Substitutions in a minibinder against a Rhodococcus Asp23/Gls24 family protein

The target is an Asp23/Gls24 family envelope stress response protein from Rhodococcus, or possibly one domain of it.

Target sequence: MTTPAEPAELAAAAALQVPGVAELHGGAFGEVATYLPGRRVTGIRLGADTCAVHLVVEYPADLYAVAAAVRDRLRPLVGVPVDVTIEDLRTPSPDGEHPTSEVTQ

Starting binder sequence: GKEIIIRKQKGPGEELIIRADKNTLTVEYKGLKVKILFKDQSPEEVLLKIKFLVENGIIEELSEEFEKVLSENKFPSIIEEIKELFQ

Modelled complex:
Amino acid sequence: MTTPAEPAELAAAAALQVPGVAELHGGAFGEVATYLPGRRVTGIRLGADTCAVHLVVEYPADLYAVAAAVRDRLRPLVGVPVDVTIEDLRTPSPDGEHPTSEVTQ
Amino acid sequence: GKEIIIRKQKGPGEELIIRADKNTLTVEYKGLKVKILFKDQSPEEVLLKIKFLVENGIIEELSEEFEKVLSENKFPSIIEEIKELFQ
Repeated sequence: MTTPAEPAELAAAAALQVPGVAELHGGAFGEVATYLPGRRVTGIRLGADTCAVHLVVEYPADLYAVAAAVRDRLRPLVGVPVDVTIEDLRTPSPDGEHPTSEVTQ
Repeated sequence: GKEIIIRKQKGPGEELIIRADKNTLTVEYKGLKVKILFKDQSPEEVLLKIKFLVENGIIEELSEEFEKVLSENKFPSIIEEIKELFQ
């Protein structure tokens, strides 16, 4: 016996399947989340009138295309308009190695 | 810290909002909100992100306020490269 998936959980799974999306992001203070009995969906804040989705996107990417794809996939799952925020852009590791050109300031 | 907010009306329903503090730059335009972290980011990483915003038509000019944000966050070296994007 399994608990049926909630719309926010379906939305999180769908967002992660969009090419270019690296992960969901809960905001600087963990404030972007949907709270369910006994669990939390990070990166999705599902409200009565809108659904906020916060992402980390792999760079380089067509940012509007990624956002549009996320909106299109999530809208039927959550039933309200979807607002996308990109919290960060992440580059793929070039060859998985080494002190590349990263500099900490 | 101090937050700088730049608002520019680009057309009906098309407001550009740039918010900056010592740690982050946030740009909102045409339904997309993108954050750029200054902390722990190389100047090259920040430049690439800004180039993408320029390429997507989100940032069309380098305002004095925006230049100040970059200078105050120890990224003066990329200001000249950003200016070249608008040549």

All structures here are computed, and every statement about binding is a prediction from a modeled interface, not a measurement.

1. The first trial applies p.Asp40Glu and p.Leu48Glu to the starting binder, the initial reference, and gives a predicted loss. Binder Asp40, in a loop, has no lasting target contact, while Leu48 in helix 1 rests against target Tyr59. The variant cannot be placed reliably on the target. A charge may suit that aromatic neighbor poorly, although the two effects cannot be separated.

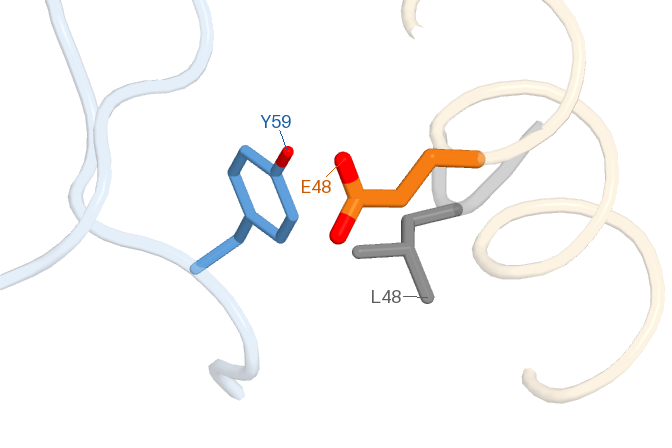
Binder p.Leu48Glu beside target Tyr59, with the old side chain in gray, the new one in orange and target residues in blue. Throughout, dashed lines are the polar contacts of just the one model drawn; a bond that most other predictions lack is treated as absent in the text.

2. With p.Ile58Val, the binder comes out far ahead in the prediction. Both side chains lie against target Tyr64 from the loop after helix 1, so the contacts do not explain the difference. Valine keeps the branched, nonpolar character with one carbon fewer and may fit more easily. This design becomes the reference.

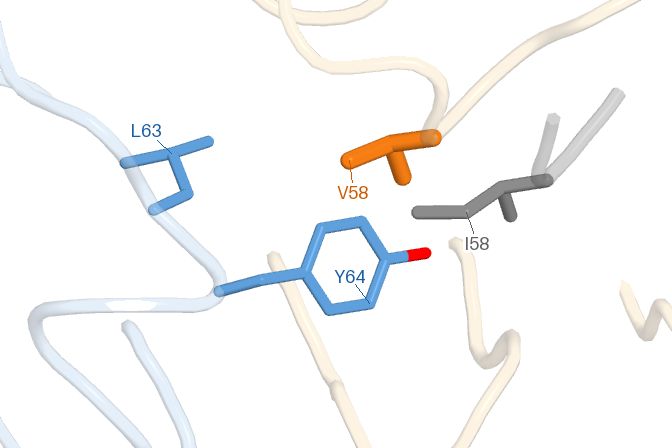
Binder p.Ile58Val with target Leu63 and Tyr64.

3. Combining p.Lys49Arg and p.Asn56Lys in helix 1 brings a large predicted loss. In the reference, Lys49 forms a salt bridge with target Asp88 and touches Leu89 and Thr91, while binder Asn56 hydrogen-bonds to the backbone of target Ala61 and Leu63. No dependable complex emerges for the variant. Arginine preserves the charge, whereas lysine cannot reproduce the short amide of asparagine, but either could be responsible.

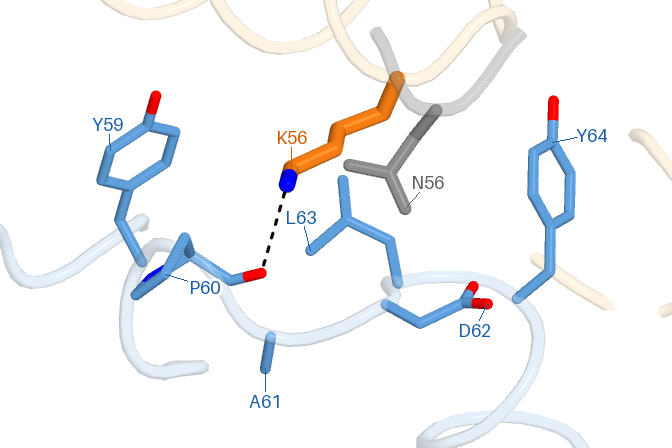
Binder p.Asn56Lys beside the target stretch from Tyr59 to Tyr64.

4. The pair p.Val34Leu and p.Val58Leu falls far behind in the prediction. Binder Val34, in strand 4, sits against target Ile86 and Leu89, and the loop residue Val58 against target Tyr64. With two leucines, the binder's placement becomes uncertain. The longer side chains may crowd one or both sites.

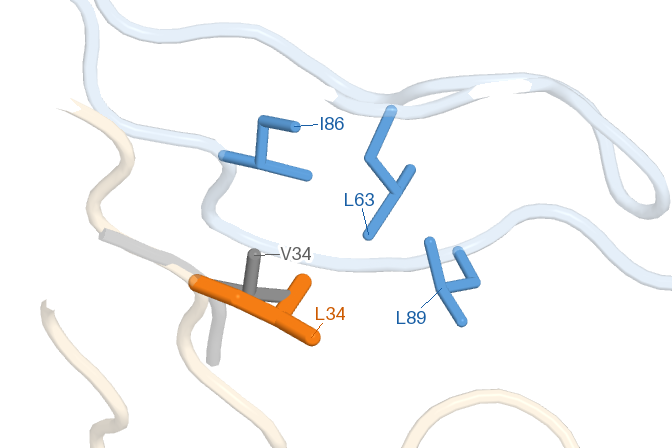
Binder p.Val34Leu with target Leu63, Ile86 and Leu89.

5. For p.Lys30Met, the result is a predicted loss. In the loop between binder strands 3 and 4, methionine leans on target Tyr64 just as lysine does. Since the contact survives, the missing positive charge may matter, perhaps through attraction to the aromatic ring.

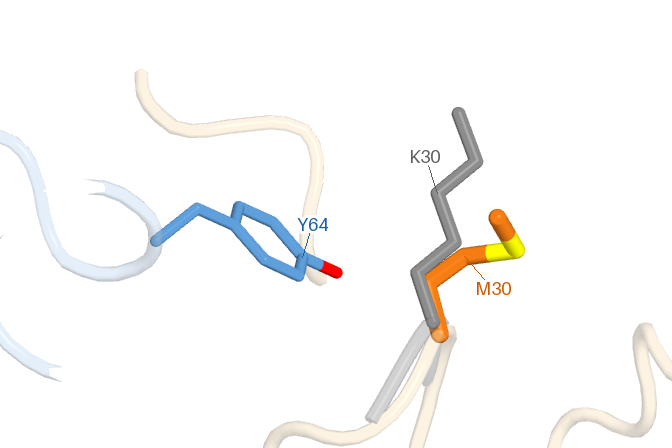
Binder p.Lys30Met next to target Tyr64.

6. At the same position, p.Lys30Glu produces a large predicted loss. Glutamate only grazes target Tyr64 and Arg71. Binder Tyr29 also loses its backbone hydrogen bond to target Tyr64, and binder Lys49 its contact with Thr91. Reversing the charge costs more than removing it, consistent with a preference for a cation here.

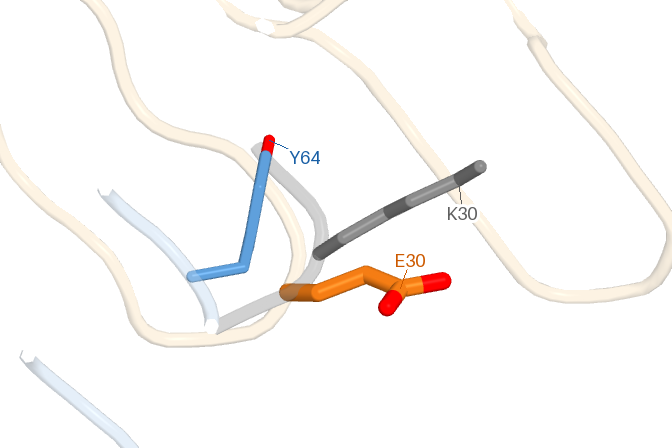
Binder p.Lys30Glu next to target Tyr64.

7. Together, p.Lys30Phe and p.Lys33Glu come out far behind in the prediction. Phenylalanine maintains contact with target Tyr64. In strand 4, Glu33 keeps the backbone pairing with target Ile86 and adds a hydrogen bond to Thr85, while binder Leu48 reaches target Thr91. These added contacts do not account for a loss; removal of Lys30 is a plausible cause, given trials 5 and 6.

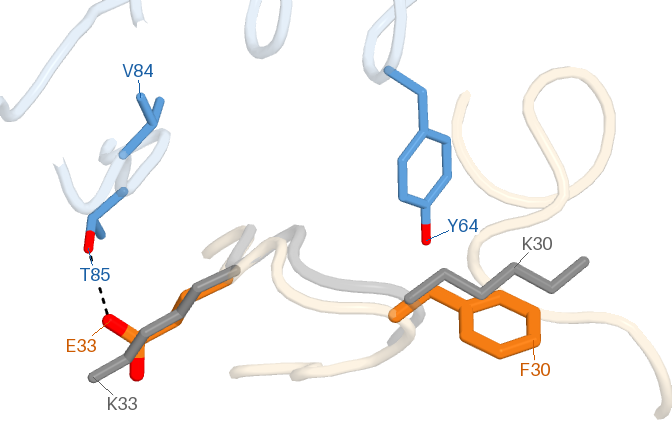
Binder p.Lys30Phe and p.Lys33Glu with target Tyr64, Val84 and Thr85.

8. A large predicted loss follows p.Asn56Lys with p.Val58Asp. The variant has no trustworthy modeled position on the target. It gives up the amide that bonds to the backbone of target Ala61 and Leu63, and puts a carboxylate where valine meets target Tyr64. Either change could disrupt this patch.

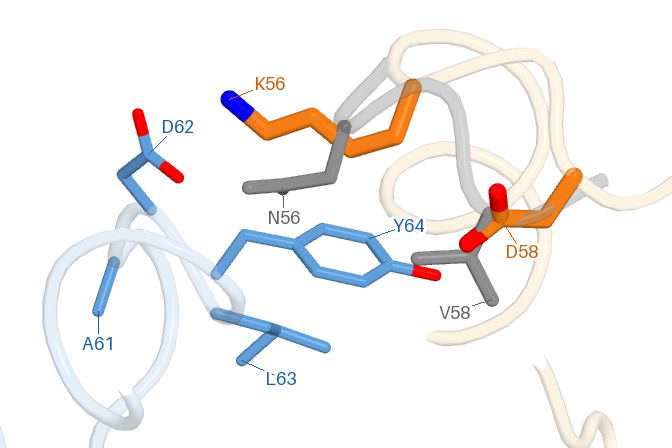
Binder p.Asn56Lys and p.Val58Asp with target Ala61, Asp62, Leu63 and Tyr64.

9. The substitutions p.Tyr29His and p.Leu32Ser give a predicted loss. In strand 4, Leu32 covers target Leu63 and Tyr64, whereas serine merely brushes Tyr64 and Arg71. His29, in strand 3, touches and hydrogen-bonds to target Tyr64. The binder shifts, forming backbone bonds from its Lys35 and Leu37 to target Val84 and Ile86, but losing the contacts of its Lys30, Gly31 and Lys33 with target Tyr64, Arg71 and Thr85, respectively. Removing a nonpolar anchor may let the strand slide.

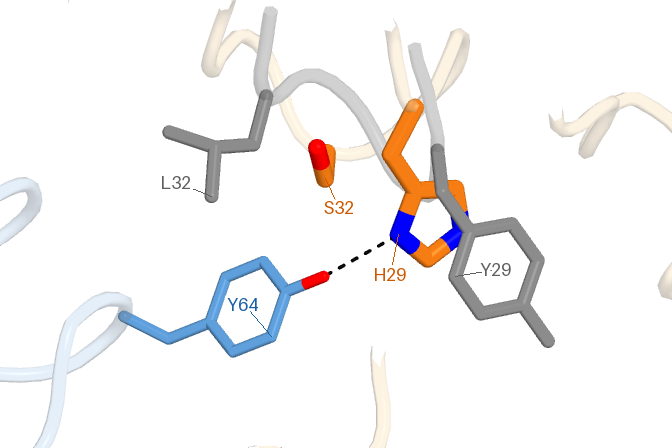
Binder p.Leu32Ser and p.Tyr29His near target Tyr64, with the old binder superimposed on the new pose.

10. With p.Leu53Ser, the design comes out behind in the prediction. This helix 1 leucine has only marginal contact with target Leu63 and Leu89, and serine retains only a glancing one with Leu89. So small a change in contacts explains little, but leucine may help enclose the nonpolar patch or support the binder's fold.

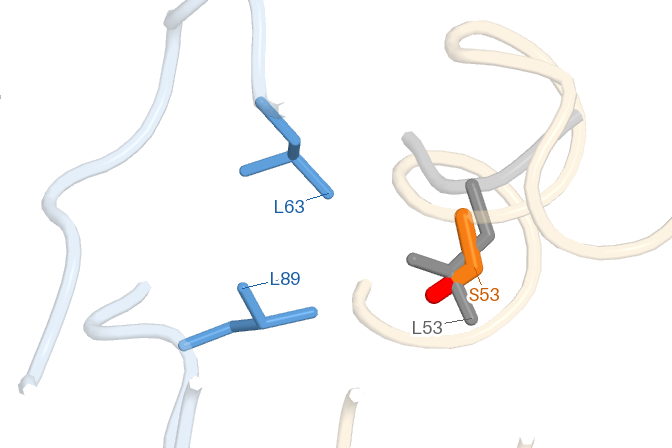
Binder p.Leu53Ser with target Leu63 and Leu89.

11. Pairing p.Lys33Glu with p.Leu37Pro in strand 4 yields a predicted gain. Glu33 again adds a hydrogen bond to target Thr85 while preserving the pairing with Ile86. Pro37 lies against target Asp88, as leucine does, and binder Leu48 picks up target Thr91. Proline may stiffen the strand's end, but the extra bond also appears in trial 7, and neither substitution can be credited alone. Both join Val58 in the new reference.

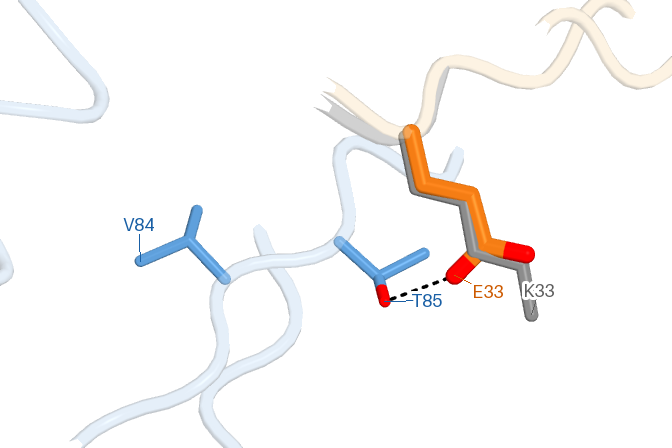
Binder p.Lys33Glu with target Val84 and Thr85.

12. On its own, p.Tyr29His leads to a predicted loss. The hydrogen bond from this strand 3 backbone to target Tyr64 persists, as expected for a bond that does not use the binder's side chain. The contacts leave the result unexplained.

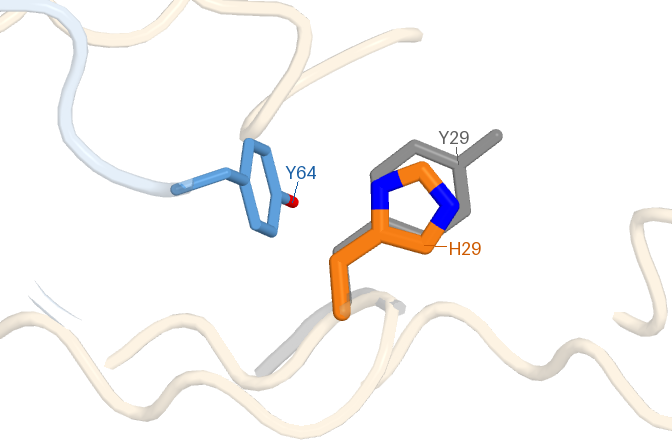
Binder p.Tyr29His near target Tyr64.

13. The p.Asn56Met variant lands behind the reference in the prediction. Methionine lies along target Asp62, Leu63 and Tyr64 but cannot make asparagine's hydrogen bonds to the target backbone. Binder Val34, Gln41 and Lys49 gain interactions with target Leu63, Asp88 and Leu89, respectively, while binder Leu48 leaves target Thr91 and binder Glu55 loses its hydrogen bond to Tyr59. Broader contact seems a poor exchange for well-placed polar bonds.

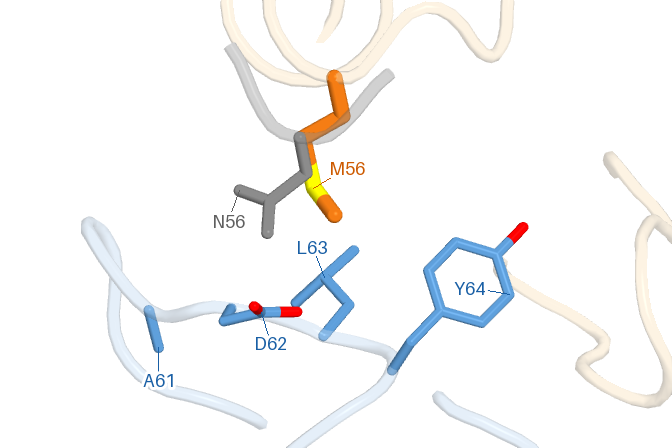
Binder p.Asn56Met with target Ala61, Asp62, Leu63 and Tyr64.

14. Introducing p.Lys30Glu and p.Asn56Asp causes a large predicted loss. Glu30 stays against target Tyr64, but Asp56 scarcely reaches target Ala61 and Leu63. Aspartate matches asparagine in size yet lacks its hydrogen bond donor, which may explain the missing backbone bonds. Binder Glu55 also loses its bond to target Tyr59, though Leu32, Val34 and Lys49 of the binder gain interactions. Since p.Lys30Glu alone is costly in trial 6, the share due to aspartate is unknown.

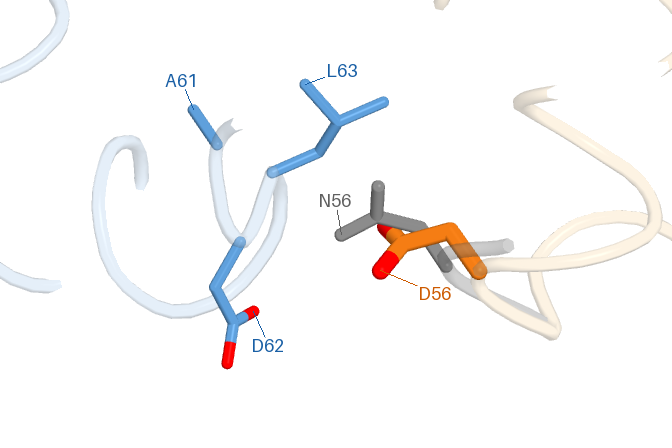
Binder p.Asn56Asp with target Ala61, Asp62 and Leu63.

15. For p.Lys83Arg, the outcome is a predicted loss. Neither side chain makes sustained target contact from helix 3, and the charge is unchanged. Binder Leu48 loses its contact with target Thr91, but no direct link to the substitution is evident.

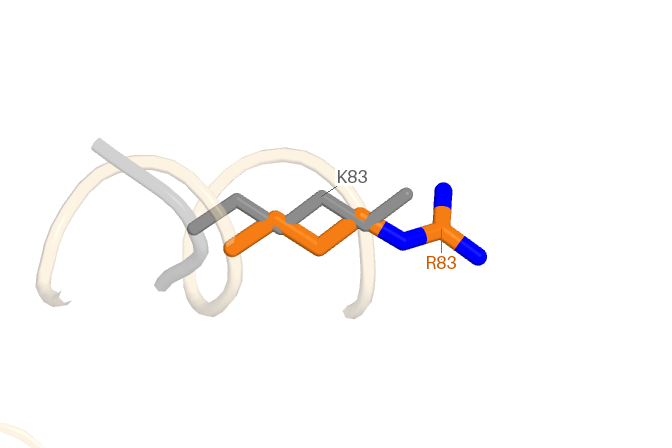
Binder p.Lys83Arg, with no target residue near enough to be drawn.

16. The combination of p.Gln41Lys and p.Phe52Leu comes out behind in the prediction. Loop position 41 goes from no stable contact to a faint one with target Asp88. In helix 1, Phe52 spans target Glu58, Tyr59, Ala61, Leu63 and Leu89, of which leucine retains only Tyr59 and Leu89. Binder Leu48 now touches target Tyr59, while binder Glu55 loses its bond to it. The reduced coverage at position 52 is the likelier cause, although it is not tested alone.

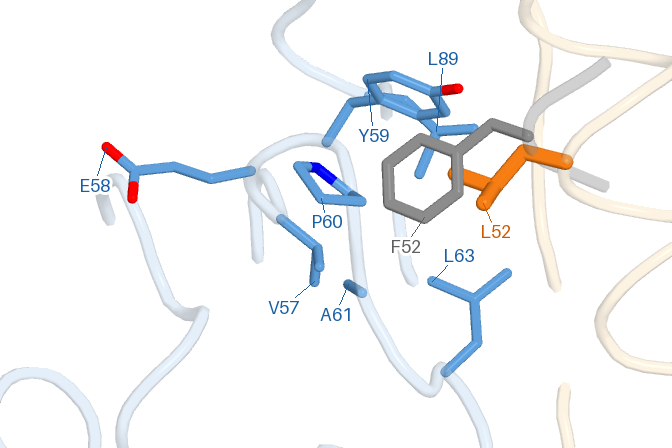
Binder p.Phe52Leu with target residues including Glu58, Tyr59, Ala61, Leu63 and Leu89.

17. With p.Tyr29His and p.Phe66Val, the prediction is essentially unchanged. His29 keeps its backbone bond to target Tyr64, and position 66, in helix 2, has no persistent target contact with either side chain. Binder Lys49 gains a hydrogen bond to the backbone of target Leu89 as binder Glu55 loses its bond to Tyr59. Valine may indirectly offset the loss seen in trial 12, but the contacts do not show how. The reference is retained.

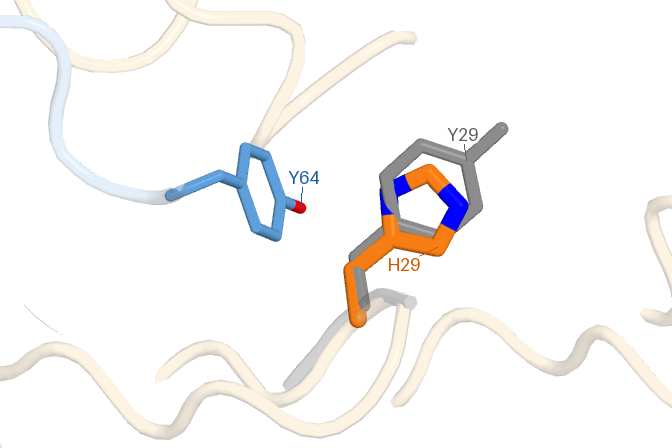
Binder p.Tyr29His near target Tyr64.

The best design overall is that of trial 11, carrying p.Lys33Glu, p.Leu37Pro and p.Ile58Val. It comes out far ahead of the starting binder in the prediction, and its interface is modeled with confidence.

Final binder sequence: GKEIIIRKQKGPGEELIIRADKNTLTVEYKGLEVKIPFKDQSPEEVLLKIKFLVENGVIEELSEEFEKVLSENKFPSIIEEIKELFQ

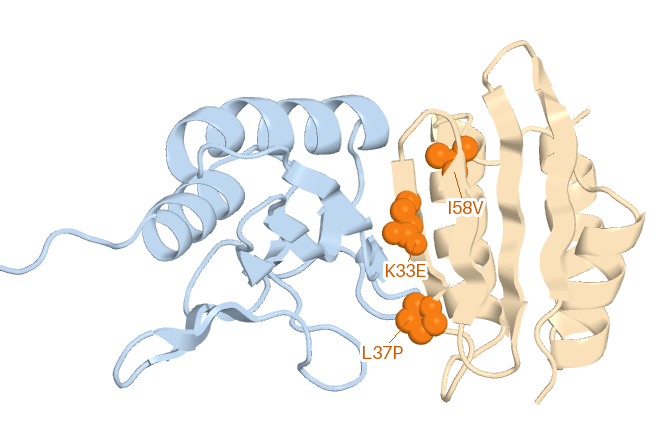
The final complex, with the target in pale blue, the binder in pale orange and side chains that differ from the start as orange spheres.

The predictions favor a binder that pairs strand 4 with the target backbone at Ile86 and covers target Leu63, Tyr64 and Leu89. Around Tyr64, they prefer a small branched valine at binder position 58, a positive lysine at 30 and, less firmly, tyrosine at 29. The best design lines the nonpolar patch with its Leu32, Val34, Leu53 and the broad ring of Phe52. Its polar anchors are Asn56, whose neutral amide bonds to the backbone of target Ala61 and Leu63, and Lys49, which pairs with target Asp88. Binder Glu33, facing target Thr85, and Pro37, beside Asp88, are supported only as a pair.

Single substitutions argue against removing or reversing the charge at binder position 30, placing serine at 53, or trading Asn56 for methionine. On weaker evidence from paired substitutions, the predictions also disfavor charge at 48, 56 or 58, leucine at 34 or 58, and smaller side chains at 32 or 52. Added contacts alone do not ensure a predicted gain against this target.